The starting design is a 125-residue nanobody directed at a DUF2249 domain-containing protein from Actinomycetes, and all three of its CDR loops meet the target. Structures and binding outcomes here all come from computation, not experiment.

Target sequence: MSTHEQIPLTETKQHACGCGCSDEGVPTLDARVIPHAIRHATVFGAFAAIPAGGSMDLIAPHNPLPLLAQLQDQFGAIDIAYLEEGPEKWTLRLTRSA

Starting nanobody: QVQLQESGGGLVQAGGSLRLSCAASGRTASLLLMGWFRQAPGKEREFVATINLLAGRTYYTDSVKGRFTISRDNAKNTVYLQMNSLKPDDTAVYYCAASNRLTRRYYDPNIYNYWGQGTQVTVSS

Folding the sequences together gives this model.
Amino acid sequence: MSTHEQIPLTETKQHACGCGCSDEGVPTLDARVIPHAIRHATVFGAFAAIPAGGSMDLIAPHNPLPLLAQLQDQFGAIDIAYLEEGPEKWTLRLTRSA
Amino acid sequence: QVQLQESGGGLVQAGGSLRLSCAASGRTASLLLMGWFRQAPGKEREFVATINLLAGRTYYTDSVKGRFTISRDNAKNTVYLQMNSLKPDDTAVYYCAASNRLTRRYYDPNIYNYWGQGTQVTVSS
Repeated sequence: MSTHEQIPLTETKQHACGCGCSDEGVPTLDARVIPHAIRHATVFGAFAAIPAGGSMDLIAPHNPLPLLAQLQDQFGAIDIAYLEEGPEKWTLRLTRSA
Repeated sequence: QVQLQESGGGLVQAGGSLRLSCAASGRTASLLLMGWFRQAPGKEREFVATINLLAGRTYYTDSVKGRFTISRDNAKNTVYLQMNSLKPDDTAVYYCAASNRLTRRYYDPNIYNYWGQGTQVTVSS
């Protein structure tokens, strides 16, 4: 929603783009709302779109160890950091190697 | 939240072998690296070996390659350091370390969140 003007996603939250306010603003994918049957494919596609050296955050309802292993197998060296460690919400920062 | 307990240290003659163990307990579900550092008197703590708990890939400092092997049990709560062909220069306190981060800087002690109390290894001539 919302934007102030036409398309709601332009800058809206006040949040002026390009300032330091997006330090925590890497792209975030909340897998908890993705149907289970397409969840792995969706996460893989999002991570593949991240440029080399870039990061995304993944939110999951369970510790996603099999997915993390598959990402490492396909993309090689990736950095992983747990930002939240469950039990009901797991948030991970994933960084592609340059 | 994670406790690490080392065991297996001791006194051994040069050329001998020892096997260190490190058991992790507590909230271990997010551990991604486990490994070993060592500190000799008067020196800084240095990286020895680590294992990537997702993929099983192992990394070693150059001075131990071919002599030391890091491995883990199937439950992934215990790692081992098999130390063969020991030299007096291997004398040190060996510390188990673990991290909830996976990074190419696996040799940097600052990425490891959890540390054991250390176990002494002494290699006599």

Numbering is sequential along each chain, not an antibody scheme. Every residue named from 63 to 94 belongs to the target, and all others to the binder.

In CDR1, Ser30 and Leu32 flank the target's Tyr82, Ser30 hydrogen-bonds to Glu85, and the Ala29 backbone bonds to Asn63. CDR2 meets a helix, with Asn52 hydrogen-bonded to Gln72 and Leu54 against Leu68. In CDR3, Leu102 pairs backbone to backbone with Ile80, Asn100 bonds to Glu85, and Arg101 and Arg104 rest on Ala81 and Ala77.

Grafting Ser30Trp/Leu32Tyr onto this design, the current lead, greatly loosens its predicted grip. The original residues fit around the target's Tyr82, but with two large aromatics the binder cannot be placed reliably. Crowding is plausible, though neither mutation can be singled out.

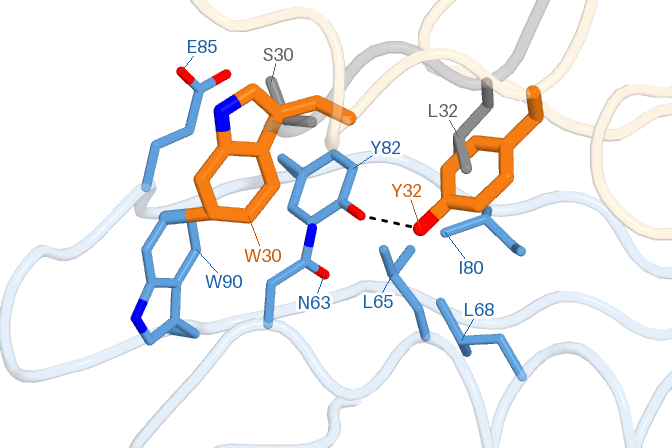
Ser30Trp/Leu32Tyr near target Ile80, Tyr82 and Glu85, with old side chains gray, new ones orange and target residues blue. These views use one predicted model apiece and draw its polar contacts as dashes; only those that persist from model to model count as bonds in the text.

With Ser30Ile/Arg104Gln, binding is expected to increase, and this variant becomes the current lead. Ile30 gives up serine's hydrogen bond but lies against Tyr82, Glu85 and now Trp90, an aromatic patch that should suit a hydrophobic side chain. Gln104 keeps the Ala77 contact and adds a backbone hydrogen bond to Asp79, while the binder's Arg27 gains a salt bridge to Glu85. Either mutation could drive the gain.

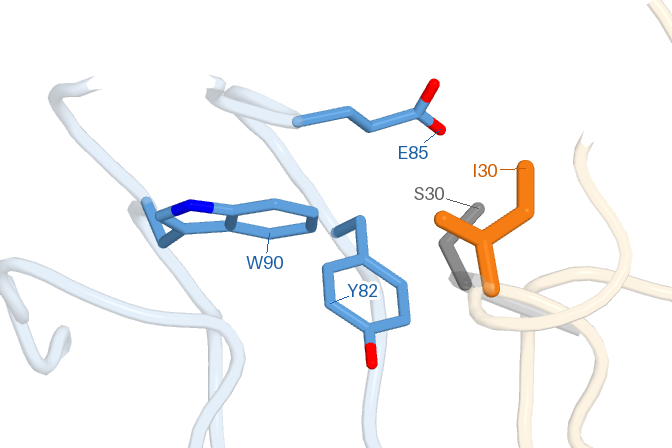
Ser30Ile with target Tyr82, Glu85 and Trp90.

As for Asn52Asp, the binder is predicted to bind about as well as before, so it is not kept. Asparagine's hydrogen bond to Gln72 fades to a glancing contact, suggesting that this bond contributes little.

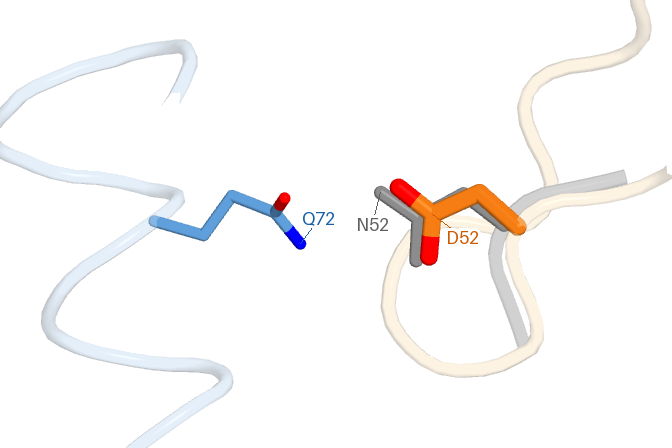
Asn52Asp with target Gln72.

The computed verdict on Arg27Tyr/Ile30Val is much worse binding. Neutral Tyr27 replaces neither arginine's salt bridge nor its hydrogen bond to the Glu85 backbone. The shorter Val30 keeps Tyr82 and Trp90 but loses Glu85, and Ala29 releases Asn63. The two changes together seem to unseat part of CDR1.

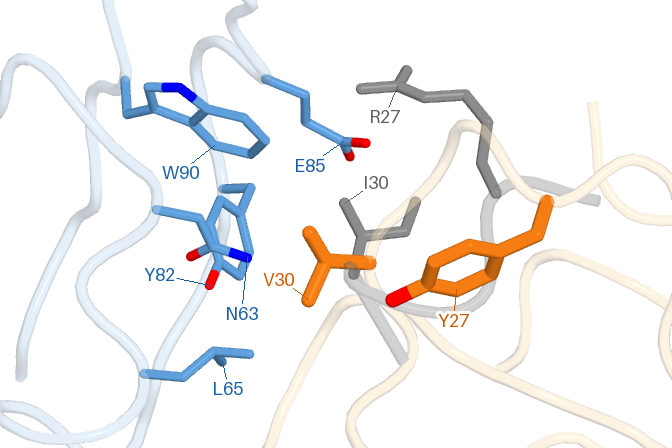
Arg27Tyr/Ile30Val near target Asn63, Tyr82, Glu85 and Trp90.

After Ile30Leu/Asn52Tyr/Leu102Phe/Gln104Asp, modelled binding moves sharply downward, and no dependable arrangement emerges. Aromatics replace the residues facing Gln72 and Ile80, and an acid replaces the one bonded to Asp79. Excess bulk and charge repulsion are both possible, but four simultaneous changes hide the cause.

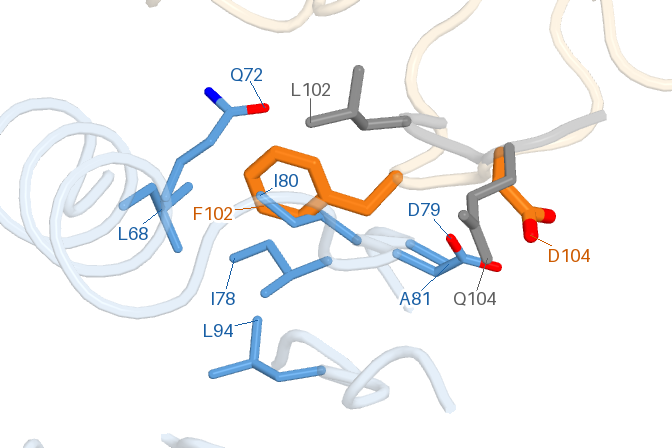
Leu102Phe and Gln104Asp laid onto the earlier pose, near target Ile78, Asp79 and Ile80.

Given Leu102Met, the binder is expected to bind no differently, and the current lead stands. Methionine, similarly sized and hydrophobic, preserves both the backbone pairing and the side-chain contact with Ile80.

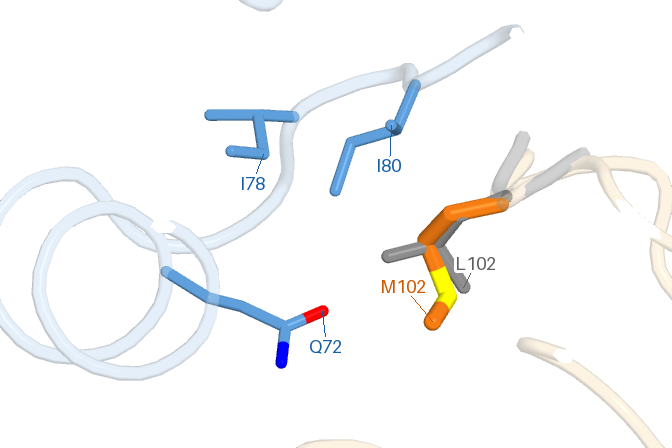
Leu102Met with target Gln72, Ile78 and Ile80.

Putting Leu102Glu into the current lead greatly weakens its predicted hold. The contacts do not explain this: both interactions with Ile80 persist, and Leu54 even gains Gln72. Since methionine is tolerated, a reasonable inference is that a charge is costly against the nonpolar Ile80.

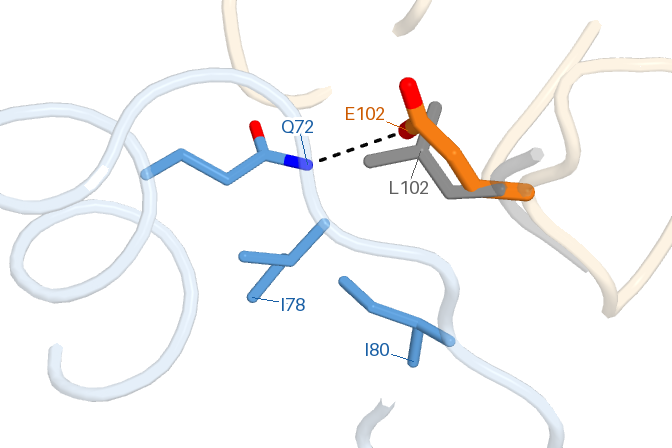
Leu102Glu with target Gln72, Ile78 and Ile80.

With Leu54Tyr, binding is expected to fall steeply. Leucine rests on the helix at Leu68, whereas the tyrosine variant finds no trustworthy position on the target. This lone mutation suggests that the site cannot accommodate a longer ring with a polar tip.

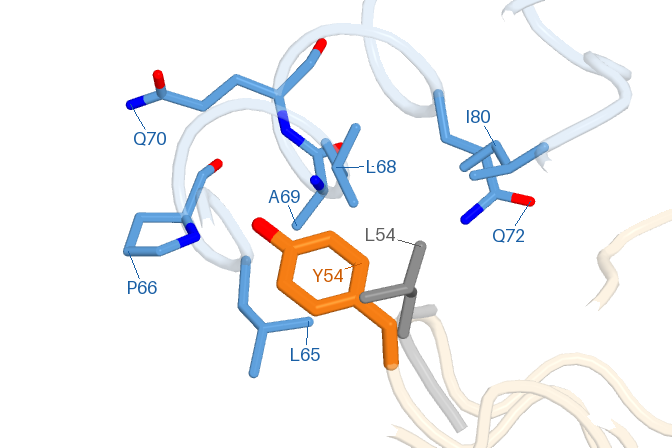
Leu54Tyr laid onto the earlier pose, near target Leu65, Leu68, Ala69 and Gln72.

Leu31Phe/Arg101Thr leaves the binder far worse off in the prediction. Position 31 makes no lasting target contact before or after, and Thr101 only grazes Ile80 and Ala81, where arginine lay against Ala81. Arg27 also loses its bonds to Glu85, and Ala29 its bond to Asn63, so the harm may travel indirectly through loop shape.

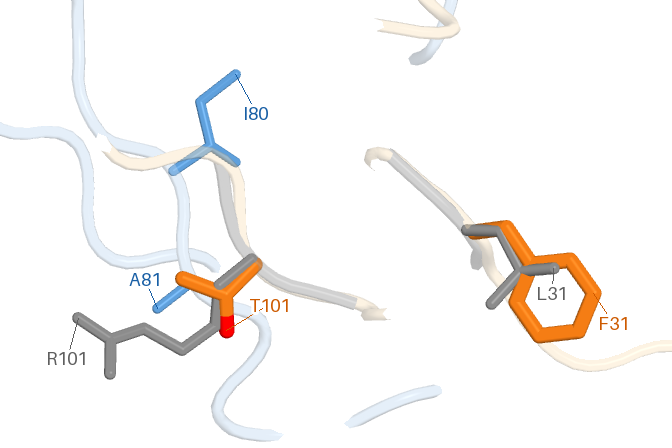
Leu31Phe/Arg101Thr near target Ile80 and Ala81.

For Ala29Ser/Ile30Gly, the modelled verdict is a large loss. Ser29 keeps the backbone bond to Asn63, but glycine has no side chain to cover Tyr82 and Trp90, and the Arg27 salt bridge disappears. New Leu54 contacts with Leu65 and Ala69 do not compensate. The emptied aromatic patch is the likelier cause, though it is not isolated.

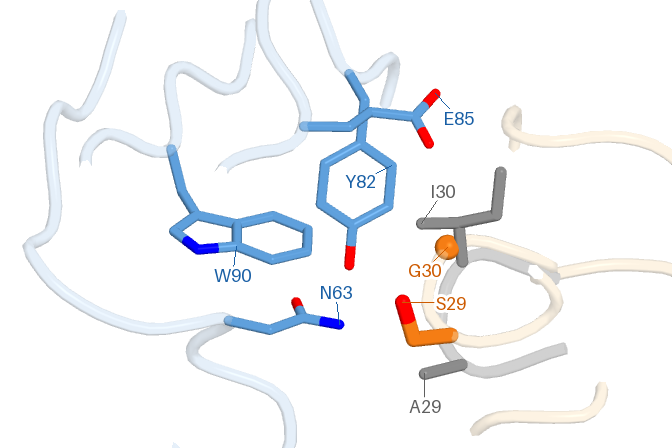
Ala29Ser/Ile30Gly near target Asn63, Tyr82, Glu85 and Trp90.

Predicted binding drops far below the current lead after Arg27Thr/Ile30Gly/Arg101Gly/Leu102Ile, with no credible complex. The mutations remove the side chains serving Glu85, the aromatic patch and Ala81, and alter the one on Ile80. Two glycines may also make the loops more flexible. Isoleucine at 102 cannot be judged in such company.

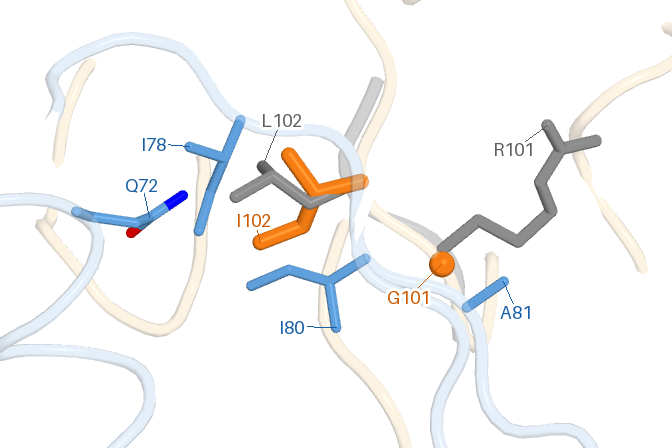
Arg101Gly and Leu102Ile near target Ile78, Ile80 and Ala81.

Given Asn52Asp/Ala55Ser/Asn100Thr/Leu102Met, the binder is predicted to bind better, and all four are carried into the current lead. Asp52 hydrogen-bonds to Gln72 this time, Ser55 skims it as alanine did, and Leu54 now lies against it too. Met102 retains Ile80. Thr100 loses the Glu85 bond and only brushes Ile80 and Tyr82, while Ile30 slips off Glu85 and Arg101 off Ala81. Asp52 and Met102 each looked neutral alone, so the gain may come from the other two or from the combination; the contacts do not settle it.

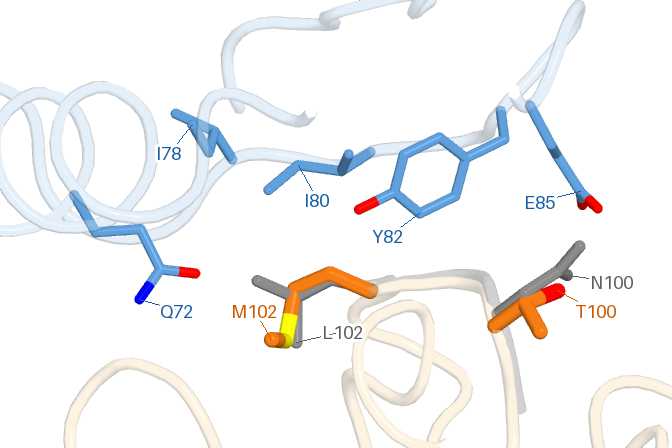
Asn100Thr and Leu102Met near target Ile80, Tyr82 and Glu85.

Adding Ser55His/Arg101Ile/Thr103Lys/Gln104Thr markedly loosens the computed grip. Yet His55 reaches Ala69, Gln72 and Asp73, Ile101 settles on Ala81, and Lys103 meets Asp79, all from positions that had only faint contact. Thr104 trades Ala77 for a backbone bond to Asp79. This fuller interface offers no explanation for the loss.

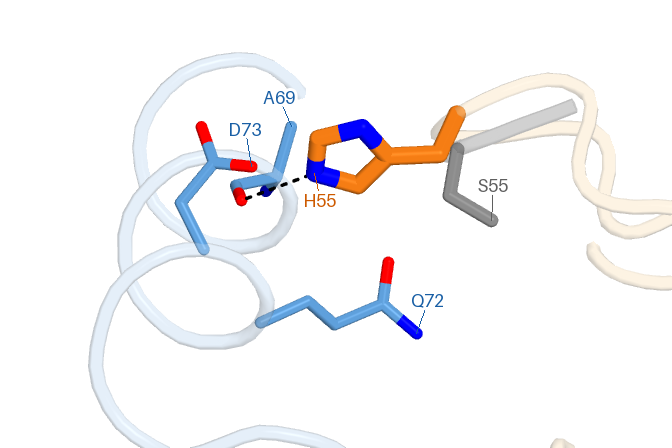
Ser55His with target Ala69, Gln72 and Asp73.

With Arg27Leu/Leu54Asp, binding is expected to decrease greatly, and the binder's placement becomes uncertain. Leucine cannot form arginine's salt bridge to Glu85, and aspartate brings a charge to where Leu54 covered Leu65, Leu68 and Gln72. Both look chemically mismatched, and either might be enough.

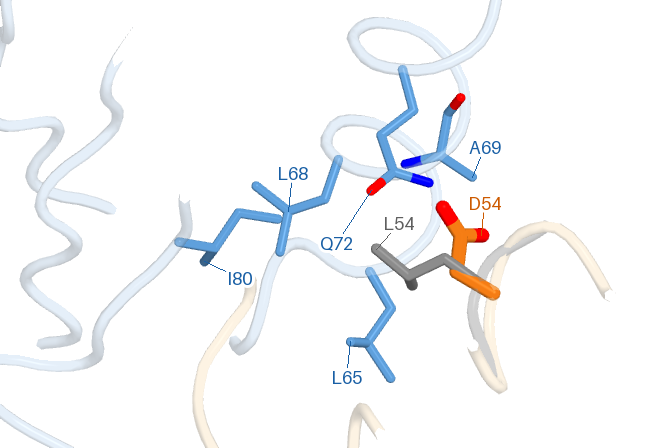
Leu54Asp laid onto the earlier pose, near target Leu65, Leu68 and Gln72.

As for Leu54Val/Arg101Phe, predicted binding ends up much worse, and the binder sits differently. Val54 leaves the helix, while Phe101, at a previously peripheral position, takes over Leu65, Leu68, Ala69 and Gln72 and also contacts Ile80. That surface seems to attract hydrophobic groups, but filling it from CDR3 is a poor substitute here.

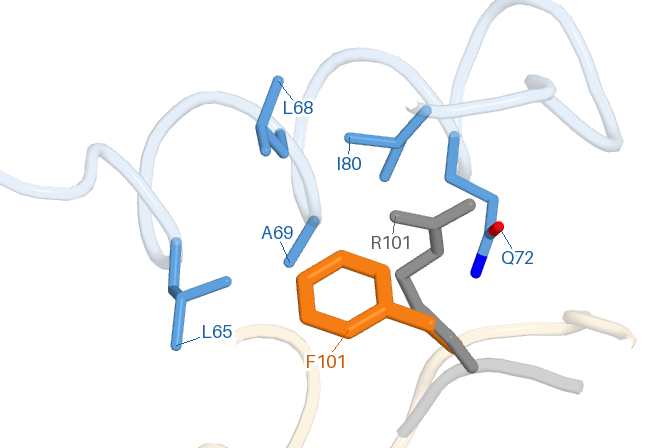
Arg101Phe, with the old binder laid onto the new pose, near target Leu65, Leu68, Ala69, Gln72 and Ile80.

The modelled verdict on Tyr106Phe is steady, and it is not adopted. Neither ring has a persistent target contact, which fits the hydroxyl being dispensable.

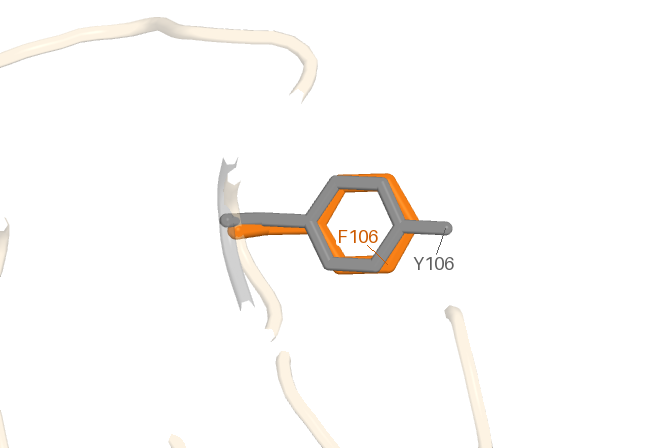
Tyr106Phe, with no target residue close enough to draw.

After Leu32Ser, computed binding moves steeply downward. Leucine spans the target's Ile80 and Tyr82, and with a small polar serine no convincing complex forms. This single change points to that hydrophobic contact as a mainstay.

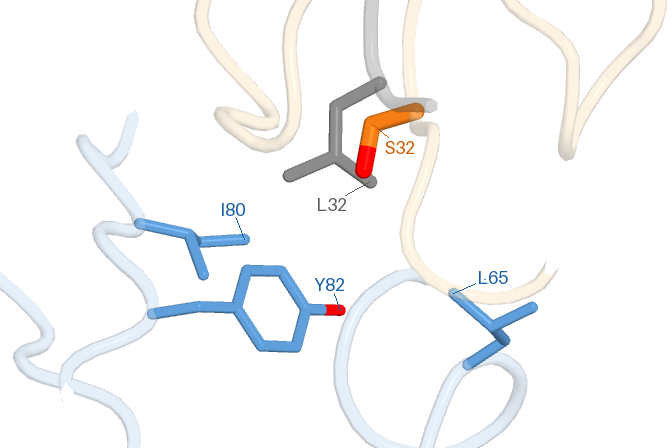
Leu32Ser with target Leu65, Ile80 and Tyr82.

Given Ala29Glu, the binder is expected to bind better, making this the current lead. The backbone bond to Asn63 remains, and neighbouring Ile30 regains Glu85. The mutation alone accounts for the gain, but no new glutamate contact explains it; a subtle adjustment of CDR1 is possible.

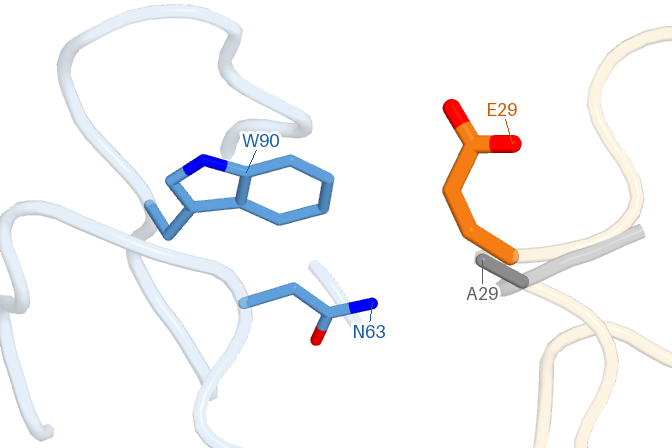
Ala29Glu with target Asn63 and Trp90.

The best design overall therefore carries Ala29Glu/Ser30Ile/Asn52Asp/Ala55Ser/Asn100Thr/Leu102Met/Arg104Gln. It is predicted to bind far better than the start, through a confidently modelled interface.

Final nanobody: QVQLQESGGGLVQAGGSLRLSCAASGRTEILLLMGWFRQAPGKEREFVATIDLLSGRTYYTDSVKGRFTISRDNAKNTVYLQMNSLKPDDTAVYYCAASTRMTQRYYDPNIYNYWGQGTQVTVSS

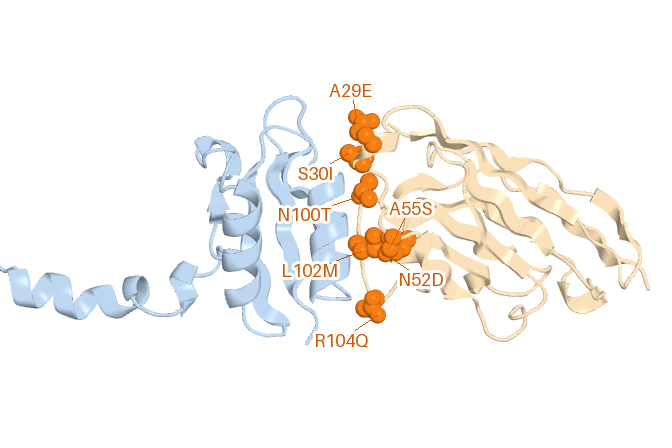
The whole final complex, target pale blue and binder pale orange, with side chains that differ from the start as orange spheres.

Against this target, the predictions favor medium-sized hydrophobic side chains at four binder positions: isoleucine at 30 over Tyr82 and Trp90, leucine at 32 across Ile80 and Tyr82, leucine at 54 along the Leu65 to Gln72 helix, and leucine or methionine at 102, backbone-paired with Ile80. Around these, they favor Arg27 salt-bridged to Glu85, glutamate at 29 with its backbone bonded to Asn63, asparagine or aspartate at 52 facing Gln72, and glutamine at 104 beside Ala77.

Single mutations argue against serine at 32, tyrosine at 54 and glutamate at 102. Combined mutations argue, less cleanly, against bulky aromatics or glycine at 30 and against replacing Arg27 or Arg101. The modelled binder benefits from matching size and polarity at these sites, and additional contacts alone do not ensure a gain.